Target, a STAS-like domain-containing protein from Comamonadaceae (possibly one domain of a longer chain): MTTSTFEFHMGKLETKMATRPNGQAFLEDVLVALSLYEEVVIDFADRAPTPSFADQCLGSLAAQLGLTAFKQRVKLKNVSPSARPLVKHVILSRAAIVSPDTAYS

Starting binder, a nanobody: QVQLVESGGGLVQAGGSLRLSCAASGSLSSLETVGWYRQAPGKQRDFLAVIDDDGDTRYADSVKGRFTISRDNAKNTAYLQMNSLKVEDTAVYYCAALSRSEGGGAYWGQGTQVTVSS

This is the structural model for those sequences.
Amino acid sequence: MTTSTFEFHMGKLETKMATRPNGQAFLEDVLVALSLYEEVVIDFADRAPTPSFADQCLGSLAAQLGLTAFKQRVKLKNVSPSARPLVKHVILSRAAIVSPDTAYS
Amino acid sequence: QVQLVESGGGLVQAGGSLRLSCAASGSLSSLETVGWYRQAPGKQRDFLAVIDDDGDTRYADSVKGRFTISRDNAKNTAYLQMNSLKVEDTAVYYCAALSRSEGGGAYWGQGTQVTVSS
């Protein structure tokens, strides 16, 4: 358990990678997985999330964890090349907003 | 589809014991991991304990030695045995389960109230 990883396979989910409500629902599932596992992997199956989905799940997750913990605990794989700039932008911009009171002084 | 229902909550005096149950519709063995959480009024939901499909467990420091998580797959049920209860254990207790099926997902119960009186 202590070094176990939980993996989400986005290609198998019935929920589409679009809209903020779908992003919020996925965020909640990822947070449960992070409370139970040291590492969570998200396999995008070479697909691209919409900006609203990516912001609501990955952006909010990065904001809650901060960049250091996000990089250690969340692994992204098979992100469509066309979506990589969006995903990187969302994570980096949102992580900078939330960590100042706990990780930075 | 998996539904989780908690039971066994109630009023208990400090120092007492209580056993919570988390019954799953469908097969609990299709749920790889079951966890217990609690939420006191005005506070965030706190992790308490987890048991995986191999029976390995982990506990929050605040409950180690007092709480024991277990599972009975024949009954599709997970349990939280709570001993040496304190007033600060008063909260709504939730179970949650994680499943790798259909790409992965989490399922929650509706919660059961535990009230510890002095």
């Amino acid at each position: 358990m202590t070094t176990s990883t939980f993996e989400f396979h986005m290609g198998k989910l019935e929920t589409k990678m679009a809209t903020r409500p779908n992003g919020q629902a996925f965020l909640e599932d990822v947070l449960v997985a992070l409370s139970l596992y040291e590492e969570v992997v998200i396999d995008f199956a070479d697909r691209a999330p919409t900006p609203s989905f990516a912001d609501q799940c990955l952006g909010s997750l990065a904001a809650q964890l901060g960049l250091t913990a996000f990089k250690q605990r969340v692994k992204l794989k098979n992100v469509s090349p066309s979506a990589r700039p969006l995903v990187k932008h969302v994570i980096l911009s949102r992580a900078a907003i939330v960590s100042p009171d706990t990780a930075y002084s | 589809q998996v539904q989780l229902v908690e039971s066994g909550g109630g009023l208990v005096q400090a120092g007492g014991s209580l056993r919570l149950s988390c019954a799953a519709s469908g097969s609990l063995s299709s749920l790889e991991t079951v966890g217990w959480y609690r939420q006191a009024p005005g506070k965030q939901r706190d992790f308490l304990a987890v048991i995986d499909d191999d029976g390995d467990t982990r506990y929050a420091d605040s409950v180690k030695g007092r709480f024991t998580i277990s599972r009975d797959n024949a009954k599709n049920t997970a349990y939280l045995q709570m001993n040496s209860l304190k007033v600060e254990d008063t909260a709504v207790y939730y179970c949650a389960a994680l499943s790798r099926s259909e790409g992965g997902g989490a399922y929650w119960g509706q919660g059961t109230q535990v009230t510890v009186s002095s």

Both chains are numbered sequentially from the first residue shown, so the nanobody numbers do not follow an antibody scheme. Each chain has a Tyr37, so the text always says which one is meant.

The nanobody sits on a patch formed by a target strand, Thr5 to His9, and a helix containing Asp29, Val32, Ala33, Ser35 and Leu36, with target Tyr37 just beyond. Glu14 lies in a nearby loop. The third binding loop (CDR3) does much of the work. Its Leu98 fills a greasy pocket made by Phe6, Val32, Ala33, Leu36 and target Tyr37. Arg100 lies against Phe6 and hydrogen-bonds to the backbone of Thr5, Gly103 pairs backbone to backbone with His9, and Ala106 rests on Asp29 and Val32. From CDR1, Thr33 contacts Leu36 and target Tyr37. From CDR2, Val50 touches Leu36 and Arg58 hydrogen-bonds to the backbone of Ser35.

Each effect reported below comes from how a structure prediction model scores the interface; the structures are computed too, and nothing has been measured.

Each mutant is built on the reference, the best design so far, and replaces it only if it is predicted to bind better.

## Trial 1: Glu102Asp and Gly103Arg

What is the binding consequence of the Glu102Asp, Gly103Arg mutant, changed at two neighbours in CDR3?

Prediction: greatly reduced binding; the reference stays. In the reference, Glu102 sits near Glu14, a like charge, and Gly103 pairs with the His9 backbone. The mutant has no reliably modelled placement, so its new contacts cannot be read. One inference is that a large arginine fits poorly where glycine had no side chain, but the two substitutions are not separated.

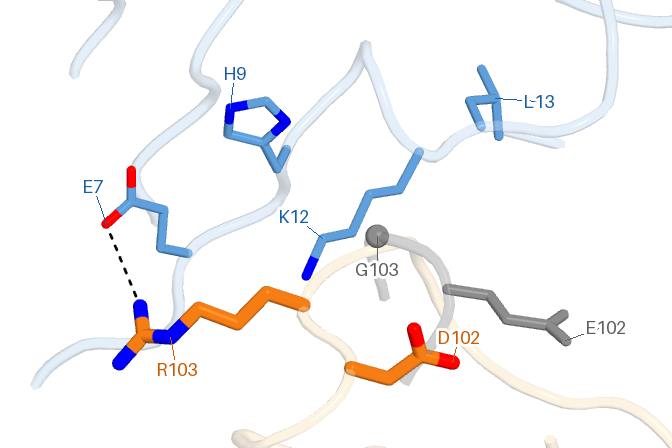
Close-up of Gly103Arg and Glu102Asp, with the old side chains gray, the new ones orange and target residues Glu7, His9, Lys12 and Leu13 blue. Each close-up shows one of several predicted models, with close polar atoms joined by dashes; the discussion ignores those that don't recur across predictions.

## Trial 2: Asp56Ser and Leu98Pro

Tighter or looser binding after Asp56Ser in CDR2 and Leu98Pro in CDR3?

Prediction: looser, so the reference is kept. Asp56 only grazed Met1, and Ser56 makes no lasting contact. Pro98 still meets Phe6 and Leu36 but loses Val32, Ala33 and target Tyr37. Thr33 also loses its hydrogen bond to target Tyr37, while Phe47 gains contact with Ser35. The smaller proline probably fills the greasy pocket less well.

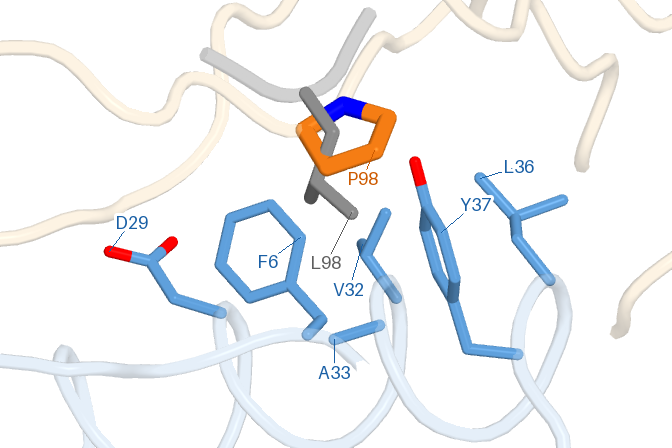
Close-up of Leu98Pro with target residues Phe6, Asp29, Val32, Ala33, Leu36 and Tyr37.

## Trial 3: Gly103Asn and Gly105Ser

Do Gly103Asn and Gly105Ser, both in CDR3, confer improved recognition of the target?

Prediction: no, recognition worsens greatly, and the reference is unchanged. Gly103 supplied the backbone pairing with His9, while Gly105 only brushed Phe6, Phe8 and Asp29. Again the model offers no dependable placement. Added side chains may disturb this glycine-rich stretch, though which of the two matters more is unknown.

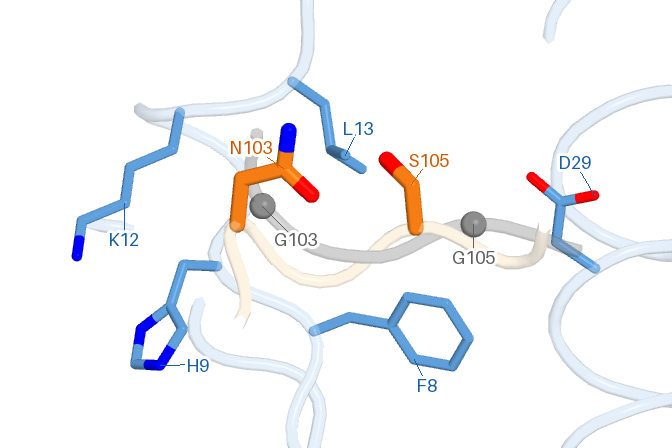
Close-up of Gly103Asn and Gly105Ser with target residues Phe8, His9, Lys12, Leu13 and Asp29.

## Trial 4: Glu32Gly and Thr33Asn

Is the pair Glu32Gly and Thr33Asn, side by side in CDR1, likely to be harmful to binding?

Prediction: no, likely beneficial. This mutant becomes the new reference. Glu32 had no lasting target contact, and Gly32 lightly touches target Tyr37. Thr33 leaned on Leu36 and target Tyr37 and hydrogen-bonded to that tyrosine. Asn33 keeps the tyrosine contact, bonds to it through its own backbone, and uses its side chain to reach the backbone of Leu36. Asparagine's polar amide plausibly suits that exposed backbone, but Glu32Gly may contribute too.

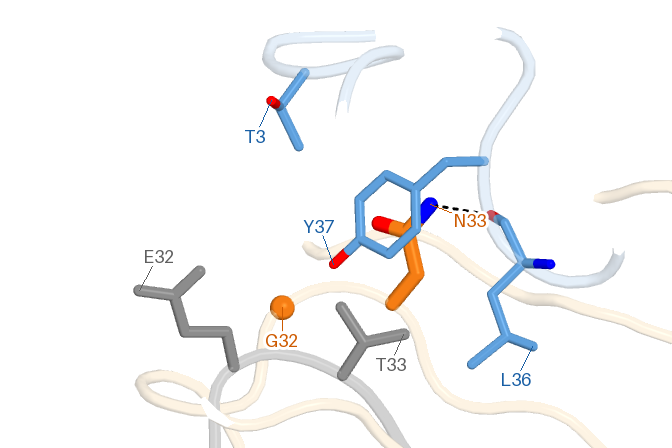
Close-up of Thr33Asn and Glu32Gly with target residues Thr3, Leu36 and Tyr37.

## Trial 5: Val34Ile and Leu98Pro

Following Val34Ile in CDR1 and Leu98Pro in CDR3, how does the binder compare with the reference in its binding to the target?

Prediction: it binds worse than the reference, which stays. Residue 34 skims Leu36 before and after. Pro98 keeps Phe6, Ala33, Leu36 and target Tyr37 but loses Val32. Arg100 trades its bond to the Thr5 backbone for one to target Tyr37. The likeliest reason is again proline's smaller greasy surface.

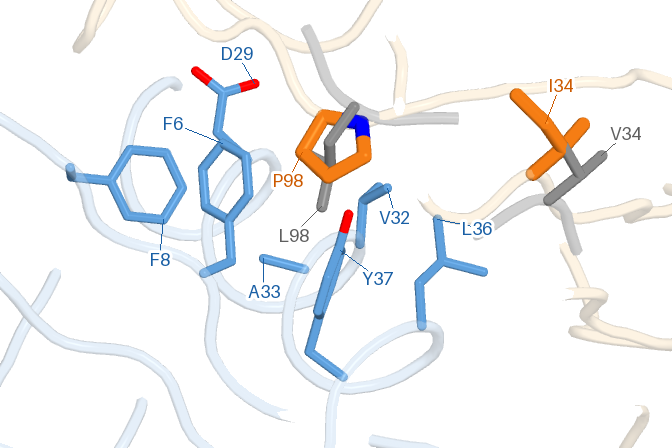
Close-up of Leu98Pro and Val34Ile with target residues Phe6, Phe8, Asp29, Val32, Ala33, Leu36 and Tyr37.

## Trial 6: Leu98Pro and Glu102Asp

What do Leu98Pro and Glu102Asp, both in CDR3, do to binding?

Prediction: they weaken it, and the reference holds. Pro98 loses Val32 once more. Asp102 now rests against Lys12, an opposite charge, yet this does not rescue the mutant. Arg100 loses both Phe6 and the Thr5 backbone, and Gly103 loses its pairing with His9. With so many contacts gone, neither substitution can be blamed alone.

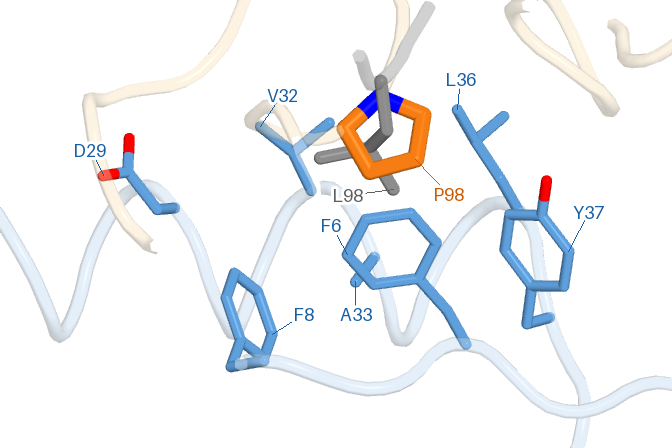
Close-up of Leu98Pro with target residues Phe6, Phe8, Asp29, Val32, Ala33, Leu36 and Tyr37.

## Trial 7: Asp52Glu and Leu98Pro

What is the binding consequence of combining Asp52Glu in CDR2 with Leu98Pro in CDR3?

Prediction: reduced binding; the reference is retained. Asp52 lightly touched Thr2, and Glu52 lightly touches Ser4 instead. Pro98 again misses Val32, and Arg100 loses its bond to the Thr5 backbone. Gly105 gains a backbone hydrogen bond to Asp29, which evidently does not compensate in the model.

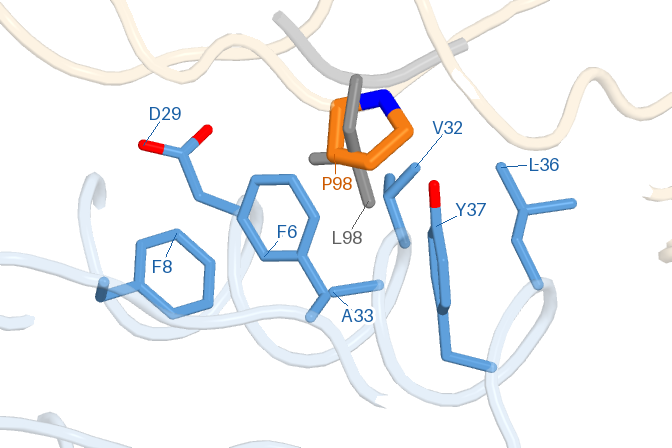
Close-up of Leu98Pro in the Asp52Glu mutant, with target residues Phe6, Phe8, Asp29, Val32, Ala33, Leu36 and Tyr37.

## Trial 8: Asp56Ser and Leu98Pro

Tighter or looser binding after Asp56Ser and Leu98Pro, a pair seen before but now placed on the reference with Gly32 and Asn33?

Prediction: looser, and the reference stays. Asp56 had no lasting contact, and Ser56 merely grazes Thr2. The main recorded change is Pro98 losing Val32, which fits the idea that proline fills the pocket less fully.

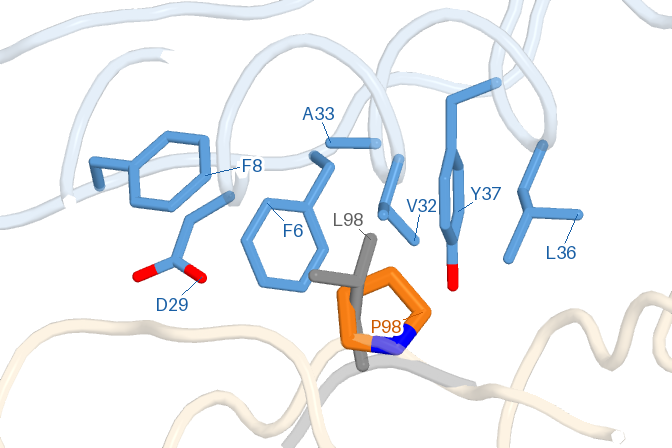
Close-up of Leu98Pro in the Asp56Ser mutant, with target residues Phe6, Phe8, Asp29, Val32, Ala33, Leu36 and Tyr37.

## Trial 9: Gly103Arg and Gly104Val

Do Gly103Arg and Gly104Val, adjacent in CDR3, confer improved recognition of the target?

Prediction: no, recognition worsens, and the reference is kept. There are real gains: Arg103 forms a salt bridge with Glu14, and Val104 lies against Phe8, where Gly104 had only light contacts. But the backbone pairing between residue 103 and His9 disappears. A plausible inference is that the new charge pair does not repay that loss.

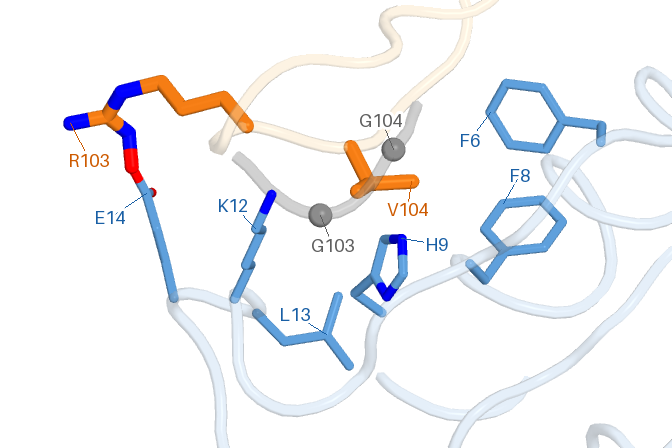
Close-up of Gly104Val and Gly103Arg with target residues Phe6, Phe8, His9, Lys12, Leu13 and Glu14.

## Trial 10: Leu31Gln and Asp56Tyr

Are Leu31Gln in CDR1 and Asp56Tyr in CDR2 likely to be harmful to binding?

Prediction: no, likely neutral, so the reference is not replaced. Leu31 only skimmed target Tyr37, and Gln31 loses even that. Residue 56 makes no lasting contact in either form. Two hydrogen bonds also vanish, from binder Tyr37 to Ser35 and from Arg100 to the Thr5 backbone, with little predicted cost.

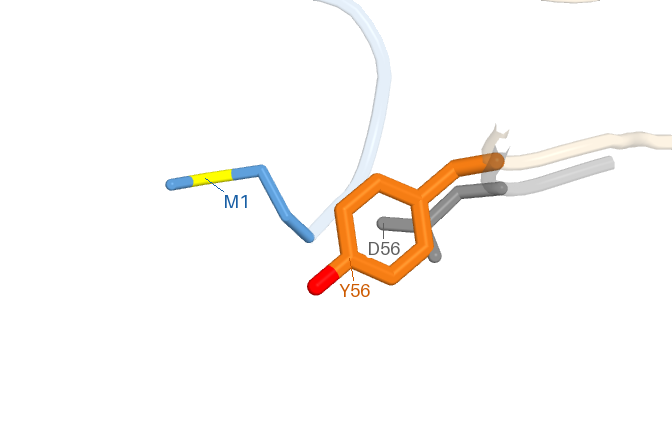
Close-up of Asp56Tyr with target residue Met1.

## Trial 11: Ala96Leu and Leu98Ile

Following Ala96Leu and Leu98Ile, both in CDR3, how does the binder compare with the reference in its binding to the target?

Prediction: it binds far worse than the reference, which remains. Ala96 lightly touched Leu36, and Leu98 filled the greasy pocket. The mutant has no trustworthy modelled placement. Leu96 is much bulkier than alanine and may crowd the site, but the pair leaves the effect of Ile98 unresolved.

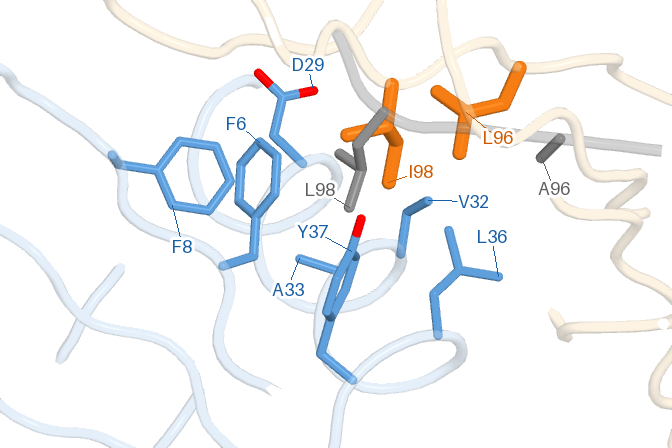
Close-up of Leu98Ile and Ala96Leu with target residues Phe6, Phe8, Asp29, Val32, Ala33, Leu36 and Tyr37.

## Trial 12: Arg100Phe and Glu102Phe

What do Arg100Phe and Glu102Phe, two aromatic replacements in CDR3, do to binding?

Prediction: they weaken it greatly, and the reference stands. Arg100 rested on Phe6 and bonded to the Thr5 backbone, while Glu102 sat near Glu14. The model cannot place the mutant with confidence. Losing the Thr5 bond is unlikely to be the whole story, since the previous neutral mutant lost it too. Swapping two charged side chains for bulky greasy ones may matter more.

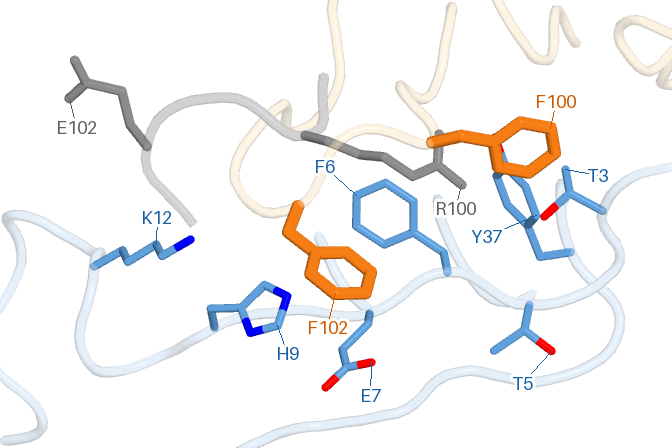
Close-up of Glu102Phe and Arg100Phe, the mutant laid onto the earlier design's pose, with target residues Thr3, Thr5, Phe6, Glu7, His9, Lys12 and Tyr37.

## Trial 13: Gly35Ser and Gly104Asp

What is the binding consequence of Gly35Ser in CDR1 together with Gly104Asp in CDR3?

Prediction: greatly reduced binding; the reference is unchanged. Gly35 grazed Leu36, and Gly104 made light contacts with Phe6, Phe8, Leu13 and Asp29. No reliable placement is modelled. Both substitutions add polar bulk where there was none, a possible reason, but the contacts cannot say which one does the damage.

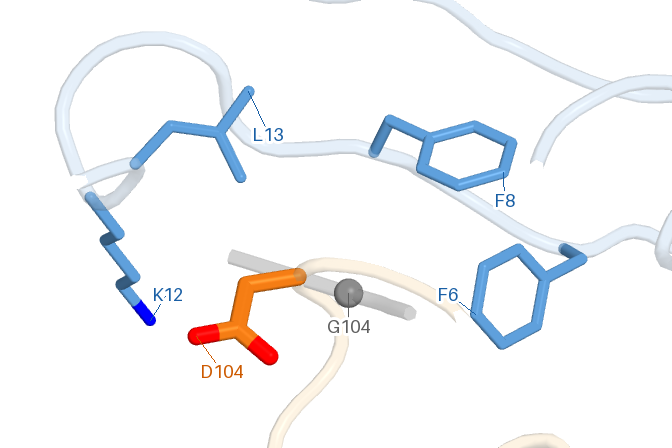
Close-up of Gly104Asp with target residues Phe6, Phe8, Lys12 and Leu13.

## Trial 14: Glu102Ala and Gly104Arg

Tighter or looser binding after Glu102Ala and Gly104Arg in CDR3?

Prediction: much looser, so the reference is kept. Ala102 removes the like charge near Glu14 and skims Lys12 and Leu13, while Arg104 only brushes Leu13. Asn33 gains contact with Leu36. Against that, Arg100 loses Phe6 and the Thr5 backbone, and Gly103 loses His9. The large arginine may push this stretch out of place, though Ala102 cannot be cleared.

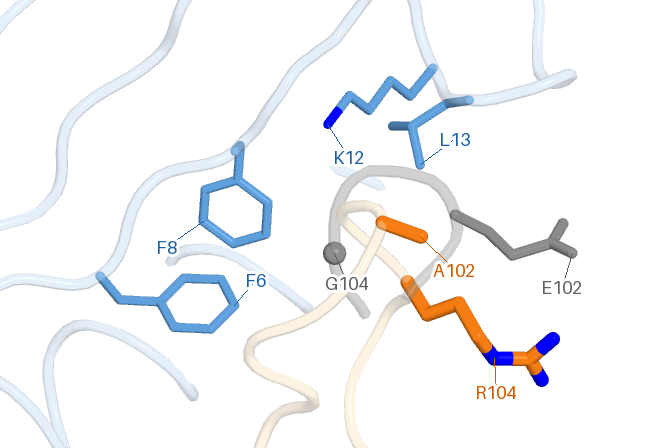
Close-up of Gly104Arg and Glu102Ala with target residues Phe6, Phe8, Lys12 and Leu13.

## Trial 15: Val50Ile and Gly104Ala

Do Val50Ile in CDR2 and Gly104Ala in CDR3 confer improved recognition of the target?

Prediction: no, recognition worsens greatly, and the reference stays. Ile50 keeps Val50's contact with Leu36. Ala104 settles against Phe8, and Asn33 gains Leu36, yet Gly103 again loses its pairing with His9. That loss is the clearest candidate reason, although the pair does not isolate its source.

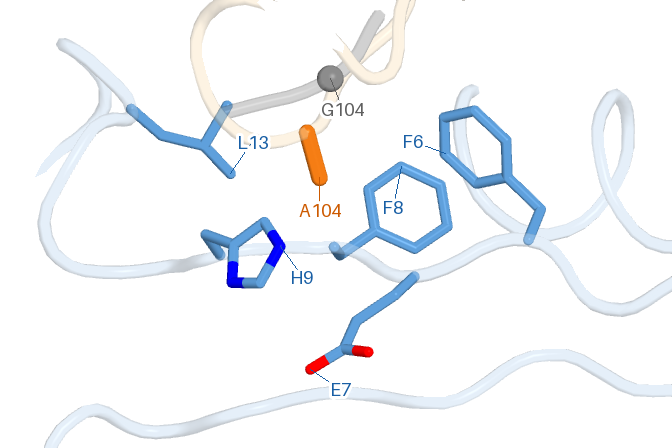
Close-up of Gly104Ala with target residues Phe6, Glu7, Phe8, His9 and Leu13.

## Trial 16: Asp53Ser and Gly105Arg

Are Asp53Ser in CDR2 and Gly105Arg in CDR3 likely to be harmful to binding?

Prediction: no, likely beneficial. This mutant becomes the new reference. Asp53 had no lasting contact, and Ser53 lightly touches Thr3. Residue 105 stays near Phe8 and Asp29, contacting both only lightly. Leu98 gains Phe8 and loses Leu36. Arginine's positive charge near Asp29 may help, but such slight contacts do not fully explain the gain, and the two substitutions are not separated.

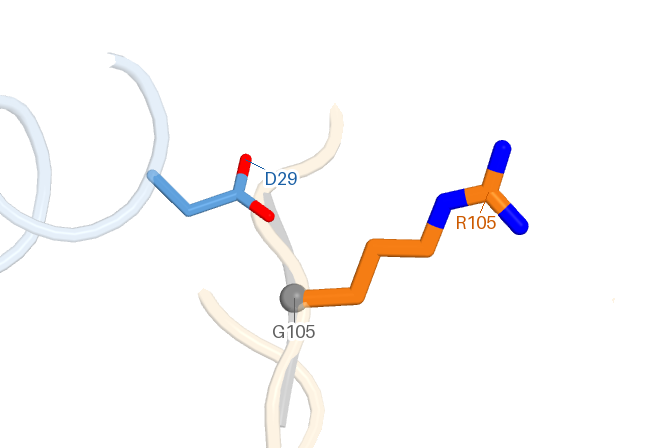
Close-up of Gly105Arg with target residue Asp29.

## Trial 17: Leu98Val and Glu102Asp

Following Leu98Val and Glu102Asp in CDR3, how does the binder compare with the reference in its binding to the target?

Prediction: it binds comparably, so the reference is not replaced. Val98 is smaller than leucine and gives up target Tyr37, but it keeps Phe6, Phe8, Val32 and Ala33. Asp102 grazes Lys12 and Leu13 instead of sitting close to Glu14. Holding on to Val32, which every proline mutant lost, may be why this smaller side chain is tolerated.

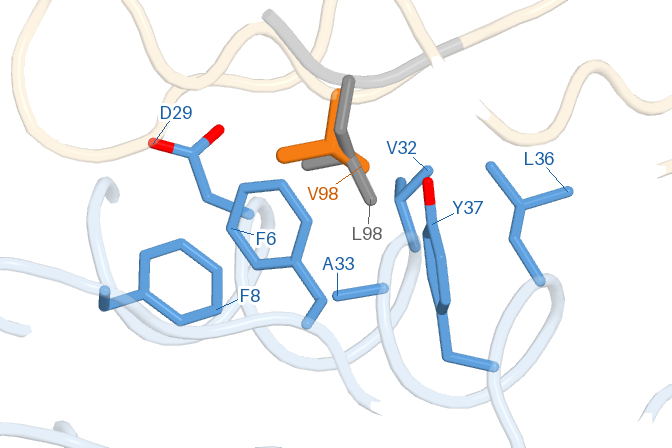
Close-up of Leu98Val with target residues Phe6, Phe8, Asp29, Val32, Ala33, Leu36 and Tyr37.

## Trial 18: Asp52Glu and Asp56Ser

What do Asp52Glu and Asp56Ser, both in CDR2, do to binding?

Prediction: nothing notable; binding holds steady, and the reference stays. Residue 52 shifts from a light touch on Thr3 to one on Ser4, and residue 56 has no lasting contact either way. With so little at stake at either position, a neutral result is unsurprising. It also suggests that proline was the main problem when these same substitutions were paired with Leu98Pro.

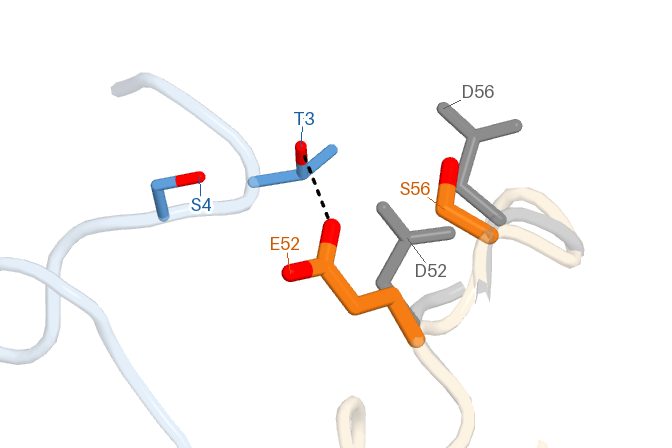
Close-up of Asp52Glu and Asp56Ser with target residues Thr3 and Ser4.

## The best design and what this target wants

The overall best is the mutant from trial 16, carrying Glu32Gly, Thr33Asn, Asp53Ser and Gly105Arg, and it is predicted to bind far better than the start: QVQLVESGGGLVQAGGSLRLSCAASGSLSSLGNVGWYRQAPGKQRDFLAVIDSDGDTRYADSVKGRFTISRDNAKNTAYLQMNSLKVEDTAVYYCAALSRSEGGRAYWGQGTQVTVSS

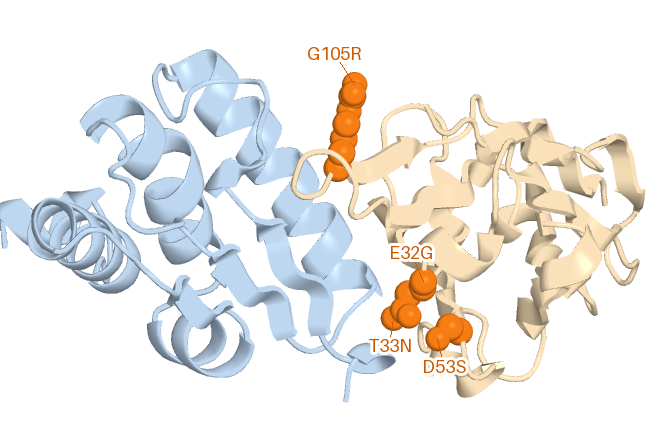
The whole final complex, with the target pale blue, the binder pale orange and the side chains that differ from the start as orange spheres.

The predictions favor a greasy, branched side chain at position 98, filling the pocket around Phe6, Val32 and Ala33. Leucine serves well and valine appears tolerated, but all five mutants with proline are predicted to be worse. Isoleucine remains unsettled because it was tried only beside Ala96Leu.

Position 103 is best left as glycine, whose backbone pairs with His9. Every replacement there scores worse, even with a salt bridge to Glu14. Glycine also looks wise at 104: valine, aspartate, arginine and alanine all come with losses, though always alongside another substitution.

At position 33, a small polar side chain that can reach the backbone of Leu36 is favored, and asparagine does this, with Gly32 as its untested partner. At 105, arginine near Asp29 looks promising and serine does not, but both were tried only in pairs.

Arg100 should probably stay, since its contact with Phe6 survives in the best design even though its bond to Thr5 does not. Glu102 remains near the like charge of Glu14, yet no replacement tried there has produced a predicted gain. Positions 52 and 56 barely matter to the model, so effort is better spent on CDR3 and on position 33.